A binder for this site on a Prevotellaceae mobilization protein has to cover a largely helical surface on which aromatic and aliphatic side chains are interspersed with amides and charges. The chemical problem is to bury the former without leaving the latter short of polar partners.

Target sequence: MNDTNRNNVCKVRLNDEELQLFQKKAQSYGDNTSAMIRDAVTRFDDKRTRGRIEAMTTLLTFYNKYQQQLSWLGGNFNQVMHRANELAIDDKLSKNYFHKVIMPEAQAAVKVIRGIKAELDAIHGNIEQM

Starting minibinder, 68 residues: MSELDDLDRFFVEASAQVYLNFVRKGSFTLEEAVEHFAESLREGGWPLPDEVTEEFRKRLKELYEESQ

In silico complex, binder last:
């Protein structure tokens, strides 16, 4: 009942550029142009556009996640430094605590923010290149 | 091209506000505060520490003069 013989022929006219493209694509199929064409038609489902959209959606999800984390860290840094300033104004902040605790923590927070920002810039550049 | 970015300026401003209080109360001279800030940057491995320190010095001096 099942007949797997290839008994039908399809003709297509190609200009020189089109022929070179077919030959180039067929290289991945051992120079079998028929195998290349059959695979190409089987896979044709507007995949390229869908694949690009899916990749962009994934990258945008990571981008939005990092932007939110950056906002939280910046807000927390502001609250810590503002509170340190309030304590210093009231003469309740020792120089030793500021030096050994506040400044190292503030610098660590900025280092994390800077690293996240660099990664977001790289992700944004990748999206623009797609 | 600016050598300092927004995070450098943000950190300088926040730090200068706190250090100003120590300077006004006599706990640091202005130069002691600048050196203390510079040491903190070096210990933390901050990029471009000399440039950030000079921005801090300028800003702290401005704030101190405004508070007189």
């Amino acid at each position: 009942m099942n007949d797997t013989n290839r008994n039908n022929v399809c003709k297509v006219r190609l200009n020189d550029e089109e022929l070179q493209l077919f030959q180039k694509k067929a290289q991945s199929y051992g120079d079998n142009t028929s195998a290349m064409i059959r695979d190409a038609v089987t896979r044709f489902d507007d995949k390229r556009t869908r694949g690009r959209i899916e990749a962009m959606t994934t990258l945008l999800t990571f981008y939005n996640k990092y932007q939110q984390q950056l906002s939280w860290l910046g807000g927390n840094f502001n609250q810590v430094m503002h509170r340190a300033n309030e304590l210093a104004i009231d003469d309740k902040l020792s120089k030793n605590y500021f030096h050994k605790v506040i400044m190292p923590e503030a610098q660590a927070a900025v280092k994390v923010i800077r690293g996240i920002k660099a990664e977001l810039d790289a992700i944004h550049g990748n999206i623009e290149q797609m | 091209m600016s050598e300092l970015d927004d995070l450098d300026r943000f950190f300088v401003e926040a730090s200068a506000q706190v250090y100003l209080n120590f300077v006004r109360k006599g706990s640091f001279t202005l130069e002691e505060a600048v050196e203390h800030f510079a040491e903190s940057l070096r210990e933390g491995g901050w990029p471009l520490p000399d440039e950030v320190t000079e921005e801090f010095r300028k800003r702290l001096k401005e704030l101190y003069e405004e508070s007189q």

All structures and binding outcomes below were computed predictions, and none was measured experimentally. Every mutation was made in the binder, and each candidate was compared with the baseline, the best design up to that point.

## Candidate 1

D5->M with F28->I lowered predicted affinity. Loop residue D5 had formed a salt bridge with target R114, whereas methionine found no stable partner. Isoleucine at loop position 28 still lay against target K95. The lost charge pair was the likelier cause, although the mutations were not separated.

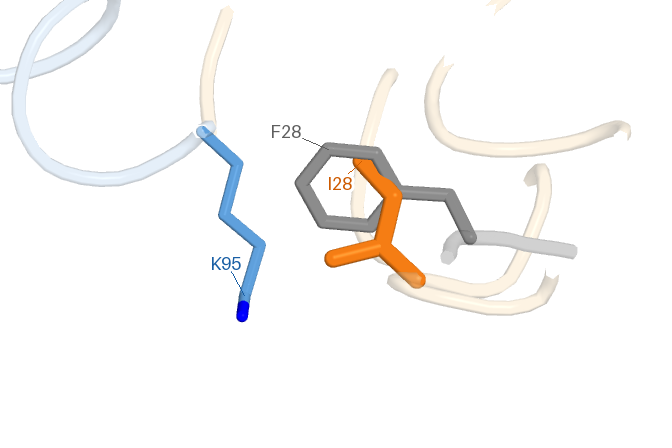
F28->I beside target K95, with the old side chain in gray, the new one in orange and target residues in blue. The close-ups each come from a single predicted structure, whose polar contacts are dashed; only those that persist from model to model count as bonds in the text.

## Candidate 2

L7->V, F11->I and F37->I made the modelled interaction much weaker, and the binder could not be placed reliably. In helix 1, L7 had contacted target V110, I113 and R114, while F11 had covered target F77, M103, A106 and Q107. F37 had reached target M103 from helix 2. Smaller, beta-branched replacements may have both underfilled this surface and destabilized the helices.

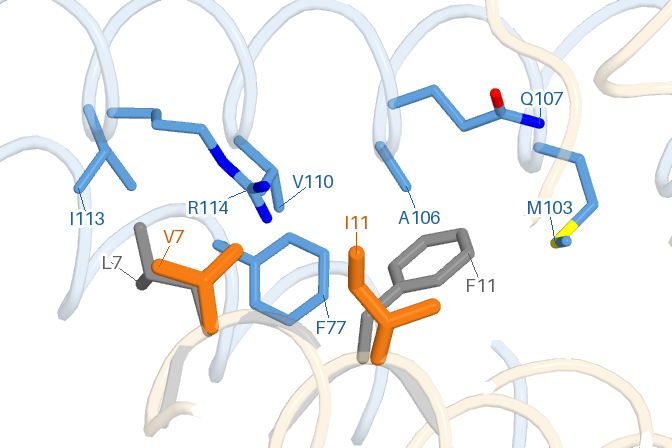
F11->I and L7->V superimposed on the baseline pose, with target F77, M103, A106, Q107, V110, I113 and R114.

## Candidate 3

Q17->L and H36->V together underperformed in silico. Position 17, in helix 1, only grazed target N85 with either side chain. Valine at position 36, in helix 2, retained the contact with target H99. Binder A14 lost its contact with target F77, but the mutated sites themselves offered no clear explanation.

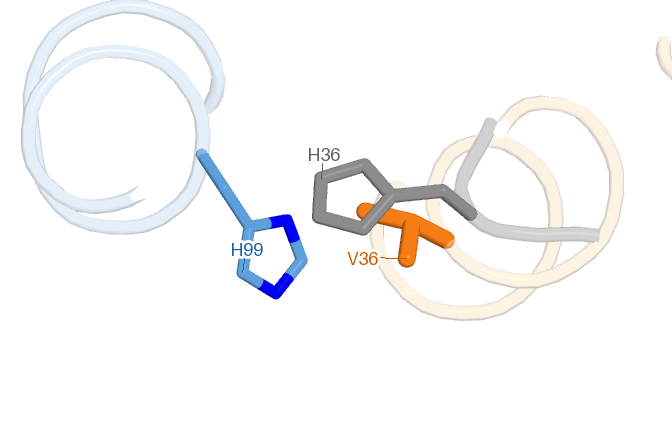
H36->V beside target H99.

## Candidate 4

With Y19->F and N21->W, the modelled interface deteriorated sharply, leaving no dependable binding geometry. Both positions lay in helix 1, where Y19 had rested on target F98, and N21 had hydrogen-bonded to target N85 while touching target A88 and I89. A bulky indole probably could not reproduce the fit of that small amide, though removal of the tyrosine hydroxyl may also have mattered.

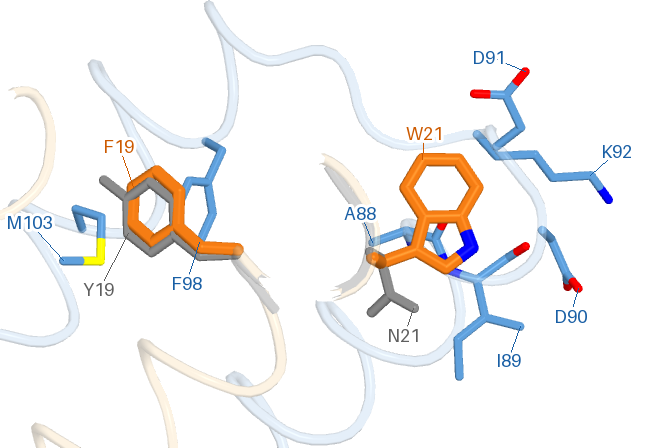
N21->W and Y19->F overlaid on the baseline pose, with target residues including A88, I89, F98 and M103.

## Candidate 5

Predicted affinity was far lower for D5->R with N21->M, and the arrangement of the complex was uncertain. Arginine put a positive charge where aspartate had paired with target R114, and methionine lacked the amide that had bonded to target N85. Either loss of polar complementarity could have contributed.

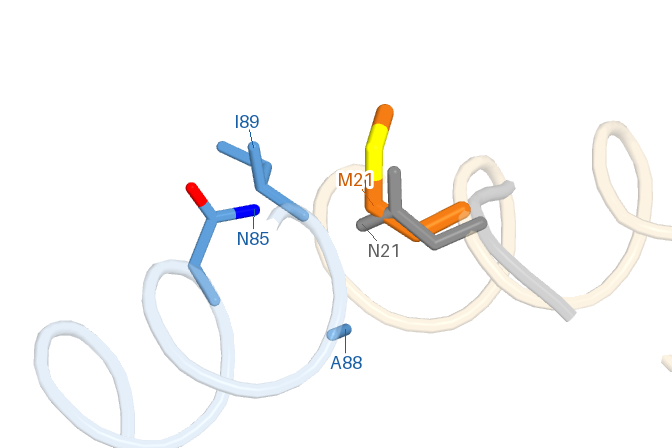
N21->M near target N85, A88 and I89.

## Candidate 6

F11->L, H36->D and K58->R raised predicted affinity, and all were carried into the new baseline. L11 touched target A106, a narrower footprint than that of phenylalanine, while nearby binder S15 gained contact with target M103 and binder W46 with target K111. D36 stayed against target H99 and added a hydrogen bond to it, as suits a carboxylate beside an imidazole. Position 58, in helix 3, made no persistent target contact before or after. The new hydrogen bond was a plausible contributor, but no mutation was tested alone.

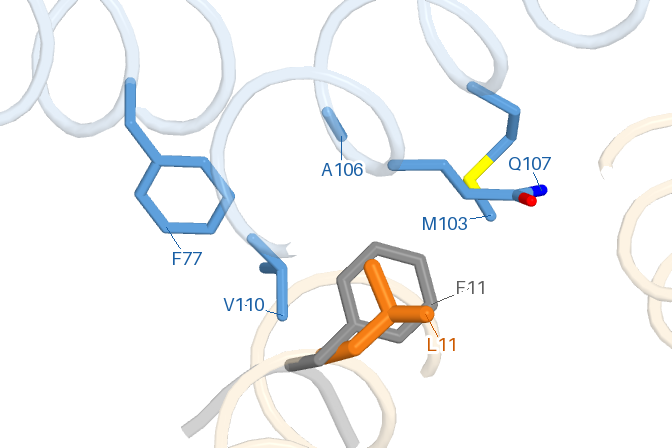
F11->L among target F77, M103, A106, Q107 and V110.

## Candidate 7

S15->F, Y19->F and D36->Q were expected to hurt binding severely, and no credible complex emerged. In helix 1, S15 had already reached target M103, so a phenyl ring may have crowded that spot. The other mutations removed a hydroxyl from the ring beside target F98 and neutralized the hydrogen-bond partner of target H99.

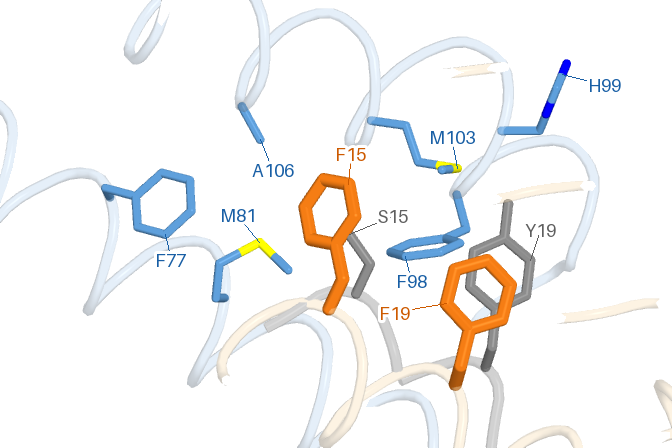
S15->F and Y19->F with target F77, M81, F98, H99, M103 and A106.

## Candidate 8

V18->I with L41->A greatly underperformed in silico, and the binder's placement was unresolved. V18 had nestled against target A84, N85 and F98 from helix 1. L41, in helix 2, had scarcely reached target Q107, so any harm from shortening it may have arisen in the binder's own packing.

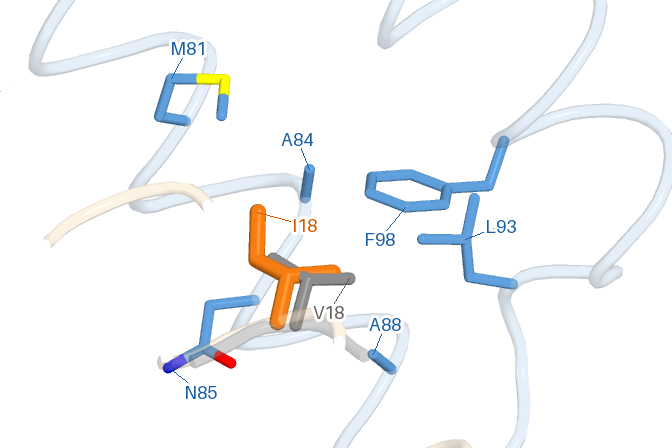
V18->I with target M81, A84, N85, A88, L93 and F98.

## Candidate 9

The modelled interaction became far weaker with N21->W, D36->T and W46->T, which yielded no trustworthy pose. These mutations replaced the side chains that had hydrogen-bonded to target N85 and H99, along with the loop tryptophan that had spanned target Q107, V110 and K111. Threonine was probably too small to cover the surface left by that indole.

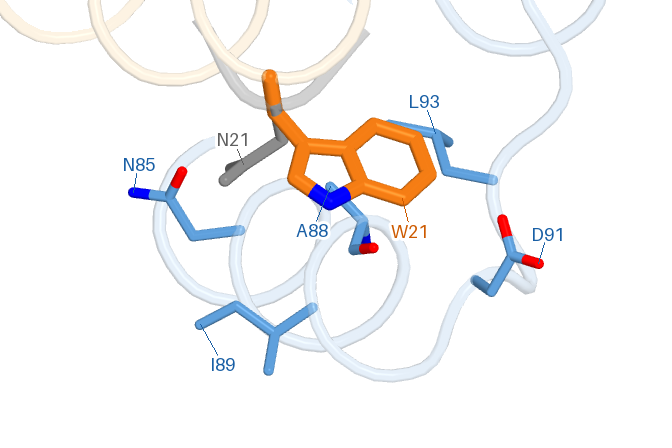
N21->W near target N85, A88, I89, D91 and L93.

## Candidate 10

D5->E and E39->S left predicted affinity essentially unchanged and were not retained. Glutamate preserved the salt bridge to target R114, suggesting that charge mattered more than length at position 5. In helix 2, serine gave up most of the contact that E39 had made with target H99, at no evident net cost.

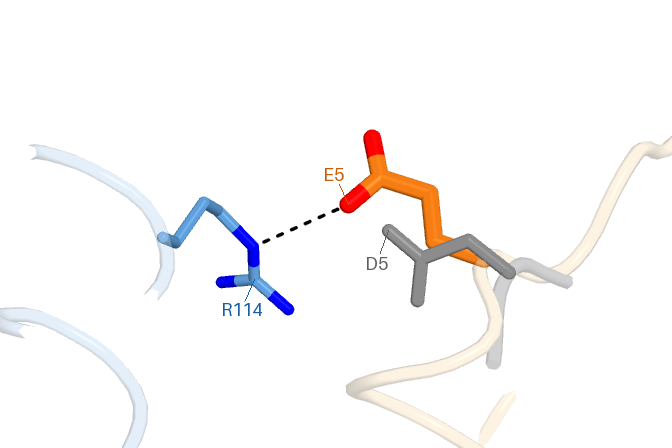
D5->E beside target R114.

## Candidate 11

With F10->M and F22->Y, the modelled interface improved, and this candidate became the baseline. Both positions lay in helix 1, and methionine maintained the contact with target F77. Tyrosine kept the ring's packing against target L93, S94, K95 and F98, reached target A88, and hydrogen-bonded to the backbone of target L93 and S94. Adding polar bonds without sacrificing aromatic packing may explain the gain, although a contribution from M10 could not be excluded.

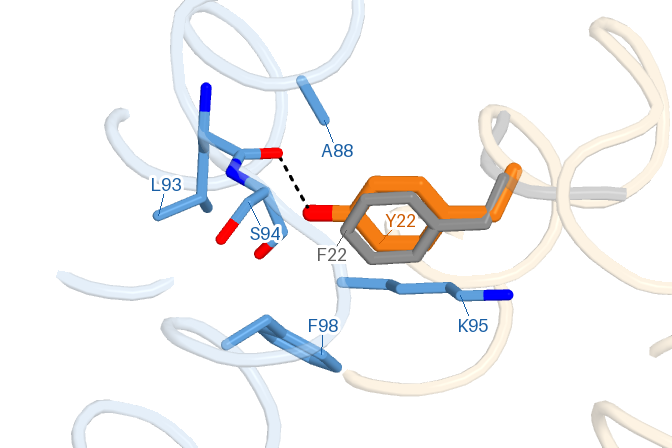
F22->Y with target A88, L93, S94, K95 and F98.

## Candidate 12

N21->L, D36->Y and G44->Q gave much lower predicted affinity. L21 and Y36 still touched target N85 and H99, respectively, but no longer hydrogen-bonded to them. Q44, in helix 2, kept its backbone bond to target K111 and added contact with target A108. Elsewhere, binder Y22 and K25 lost their bonds to the backbone of target S94 and I89, respectively. New packing, including that of binder Y19 against target H99 and M103, apparently could not make up for the lost hydrogen bonds.

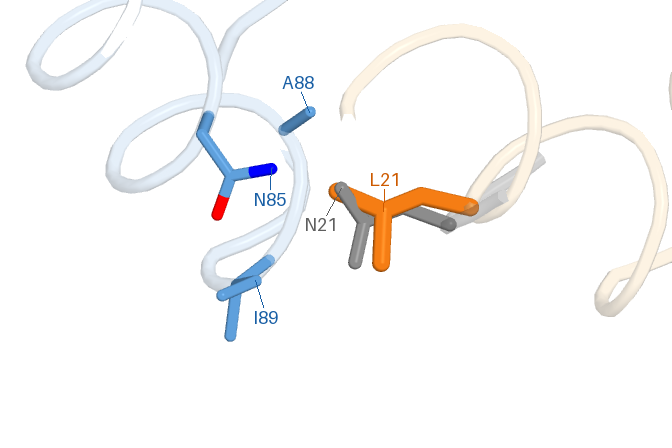
N21->L beside target N85, A88 and I89.

## Candidate 13

D5->I, N21->D and G45->D weakened the modelled interaction drastically, leaving the docking in doubt. Isoleucine could not form a salt bridge with target R114. Aspartate at position 21 resembled asparagine in shape, but lacked its hydrogen-bond donor and brought charge to a site beside nonpolar target A88 and I89. G45 had only brushed target K111, though its flexibility may have served the binder loop.

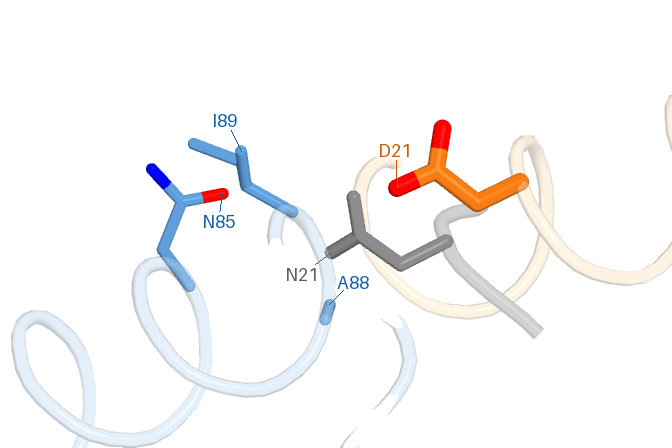
N21->D near target N85, A88 and I89.

## Candidate 14

V18->Q with F28->V was expected to hurt binding. Glutamine hydrogen-bonded to the backbone of target A84 and N85 and still touched target F98, while V28 remained against target K95. However, binder S15, N21 and Y22 lost packing against target M103, I89 and L93, respectively. A longer, polar residue at position 18 may have unsettled helix 1 despite its new bonds.

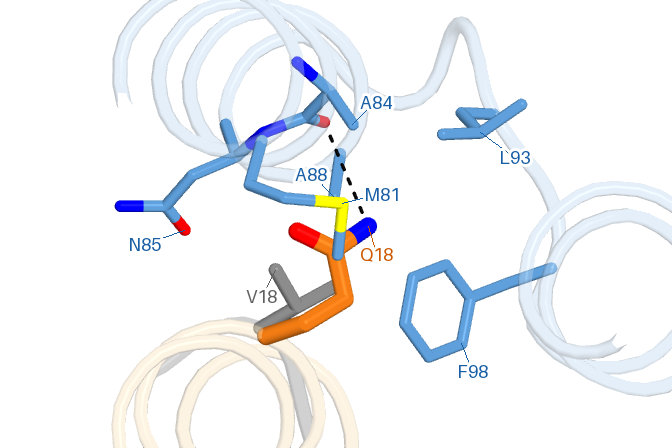
V18->Q with target M81, A84, N85, A88, L93 and F98.

## Candidate 15

V18->I and Y19->L roughly matched the baseline in silico and were not adopted. I18 kept the contacts with target A84, N85 and F98, and L19 took over tyrosine's contact with target F98. Binder L11 gained packing against target M103, while binder Y22 lost it against target A88 and F98. Isoleucine was thus tolerated here, which pointed to L41->A as the likelier liability in candidate 8, albeit on a different baseline.

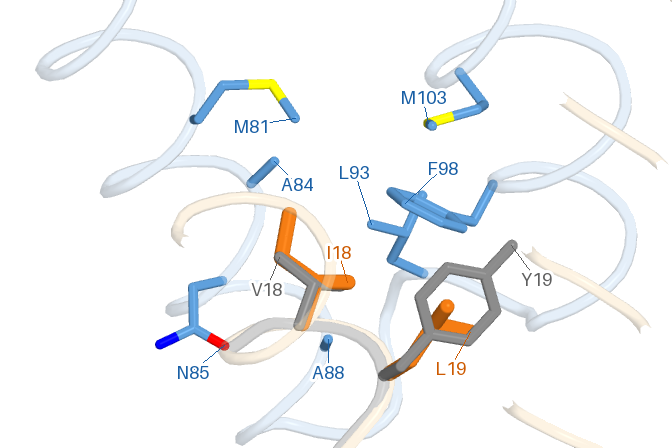
V18->I and Y19->L with target residues including A84, N85, F98 and M103.

## Candidate 16

Predicted affinity fell steeply with N21->M, K25->I and S40->T, and no well-defined binding mode remained. K25, in helix 1, had formed a salt bridge with target D91 and hydrogen bonds to the backbone of target A88 and I89. Isoleucine could supply neither, and methionine again removed the amide facing target N85. S40, in helix 2, had bonded to target Q107 through its backbone, so the effect of threonine was less clear.

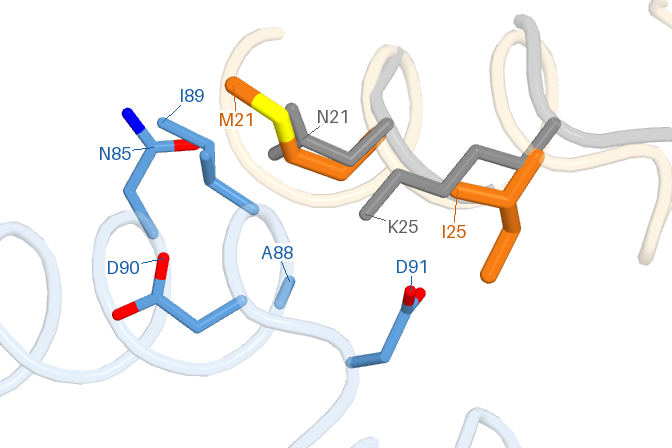
K25->I and N21->M placed on the baseline pose, with target N85, A88, I89, D90 and D91.

## Candidate 17

Y22->W, K25->M and W46->H caused the modelled interface to deteriorate greatly, with no reliable structure to inspect. The binder lost the hydroxyl suited to the backbone of target L93 and S94, the charge facing target D91, and some of the ring area over target Q107, V110 and K111. Their individual costs could not be distinguished.

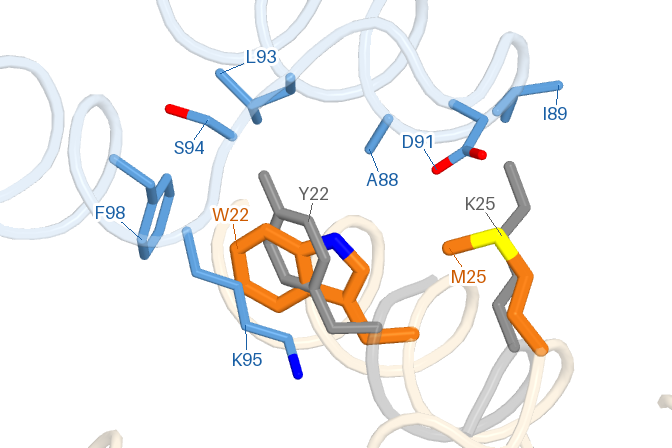
Y22->W and K25->M with target A88, I89, D91, L93, S94, K95 and F98.

## Candidate 18

Y22->W with P47->D made little difference to predicted affinity, so the baseline stood. Tryptophan lay against target L93, K95 and F98 without tyrosine's hydrogen bonds, its larger ring perhaps compensating. Loop position 47 lost only a marginal contact with target R114. This result suggested that K25->M, W46->H or the combination of mutations had caused the decline in candidate 17.

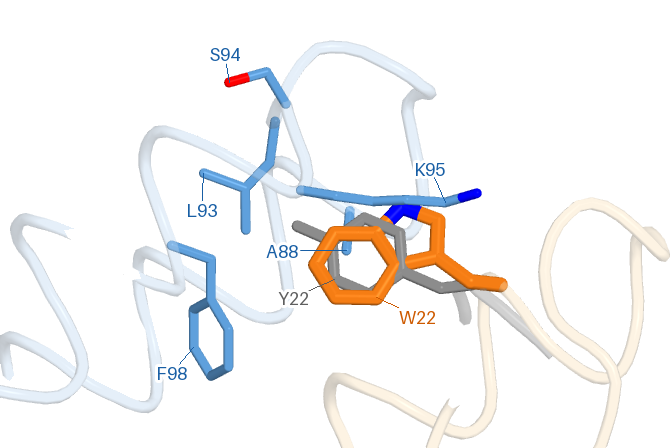
Y22->W beside target A88, L93, S94, K95 and F98.

## Final design and site preferences

Candidate 11 was the best design overall. It carried F10->M, F11->L, F22->Y, H36->D and K58->R, and had a confidently modelled interface with far higher predicted affinity than the start.

Final sequence: MSELDDLDRMLVEASAQVYLNYVRKGSFTLEEAVEDFAESLREGGWPLPDEVTEEFRRRLKELYEESQ

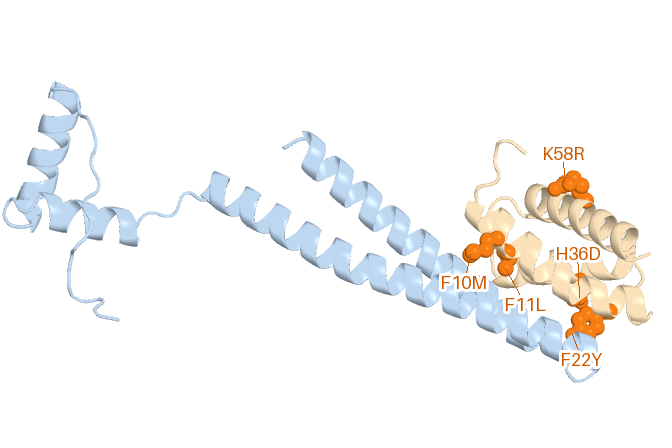
The final complex, with the target in pale blue, the binder in pale orange and side chains differing from the start as orange spheres.

The predictions favored a binder whose first helix presented a closely fitted nonpolar face: L7 against target I113, M10 and A14 against target F77, a compact aliphatic residue at position 18 against target A84, and tyrosine or leucine at position 19 against target F98. Position 22 suited an aromatic ring, either tyrosine bonded to the target backbone or tryptophan. Binder S15 and F37 covered target M103, and the large ring of W46 covered target V110.

Around that face, the predictions favored matched polar groups: acids at positions 5 and 8 for target R114, asparagine at 21 for target N85, lysine at 25 for target D91, and aspartate at 36 for target H99. Every candidate that replaced N21 fared far worse in silico, although each also carried other mutations. With the same caveat, the predictions argued against exchanging these polar groups for hydrophobic ones, adding bulk at position 15, making position 18 polar, or shrinking L7, F37, L41 or W46.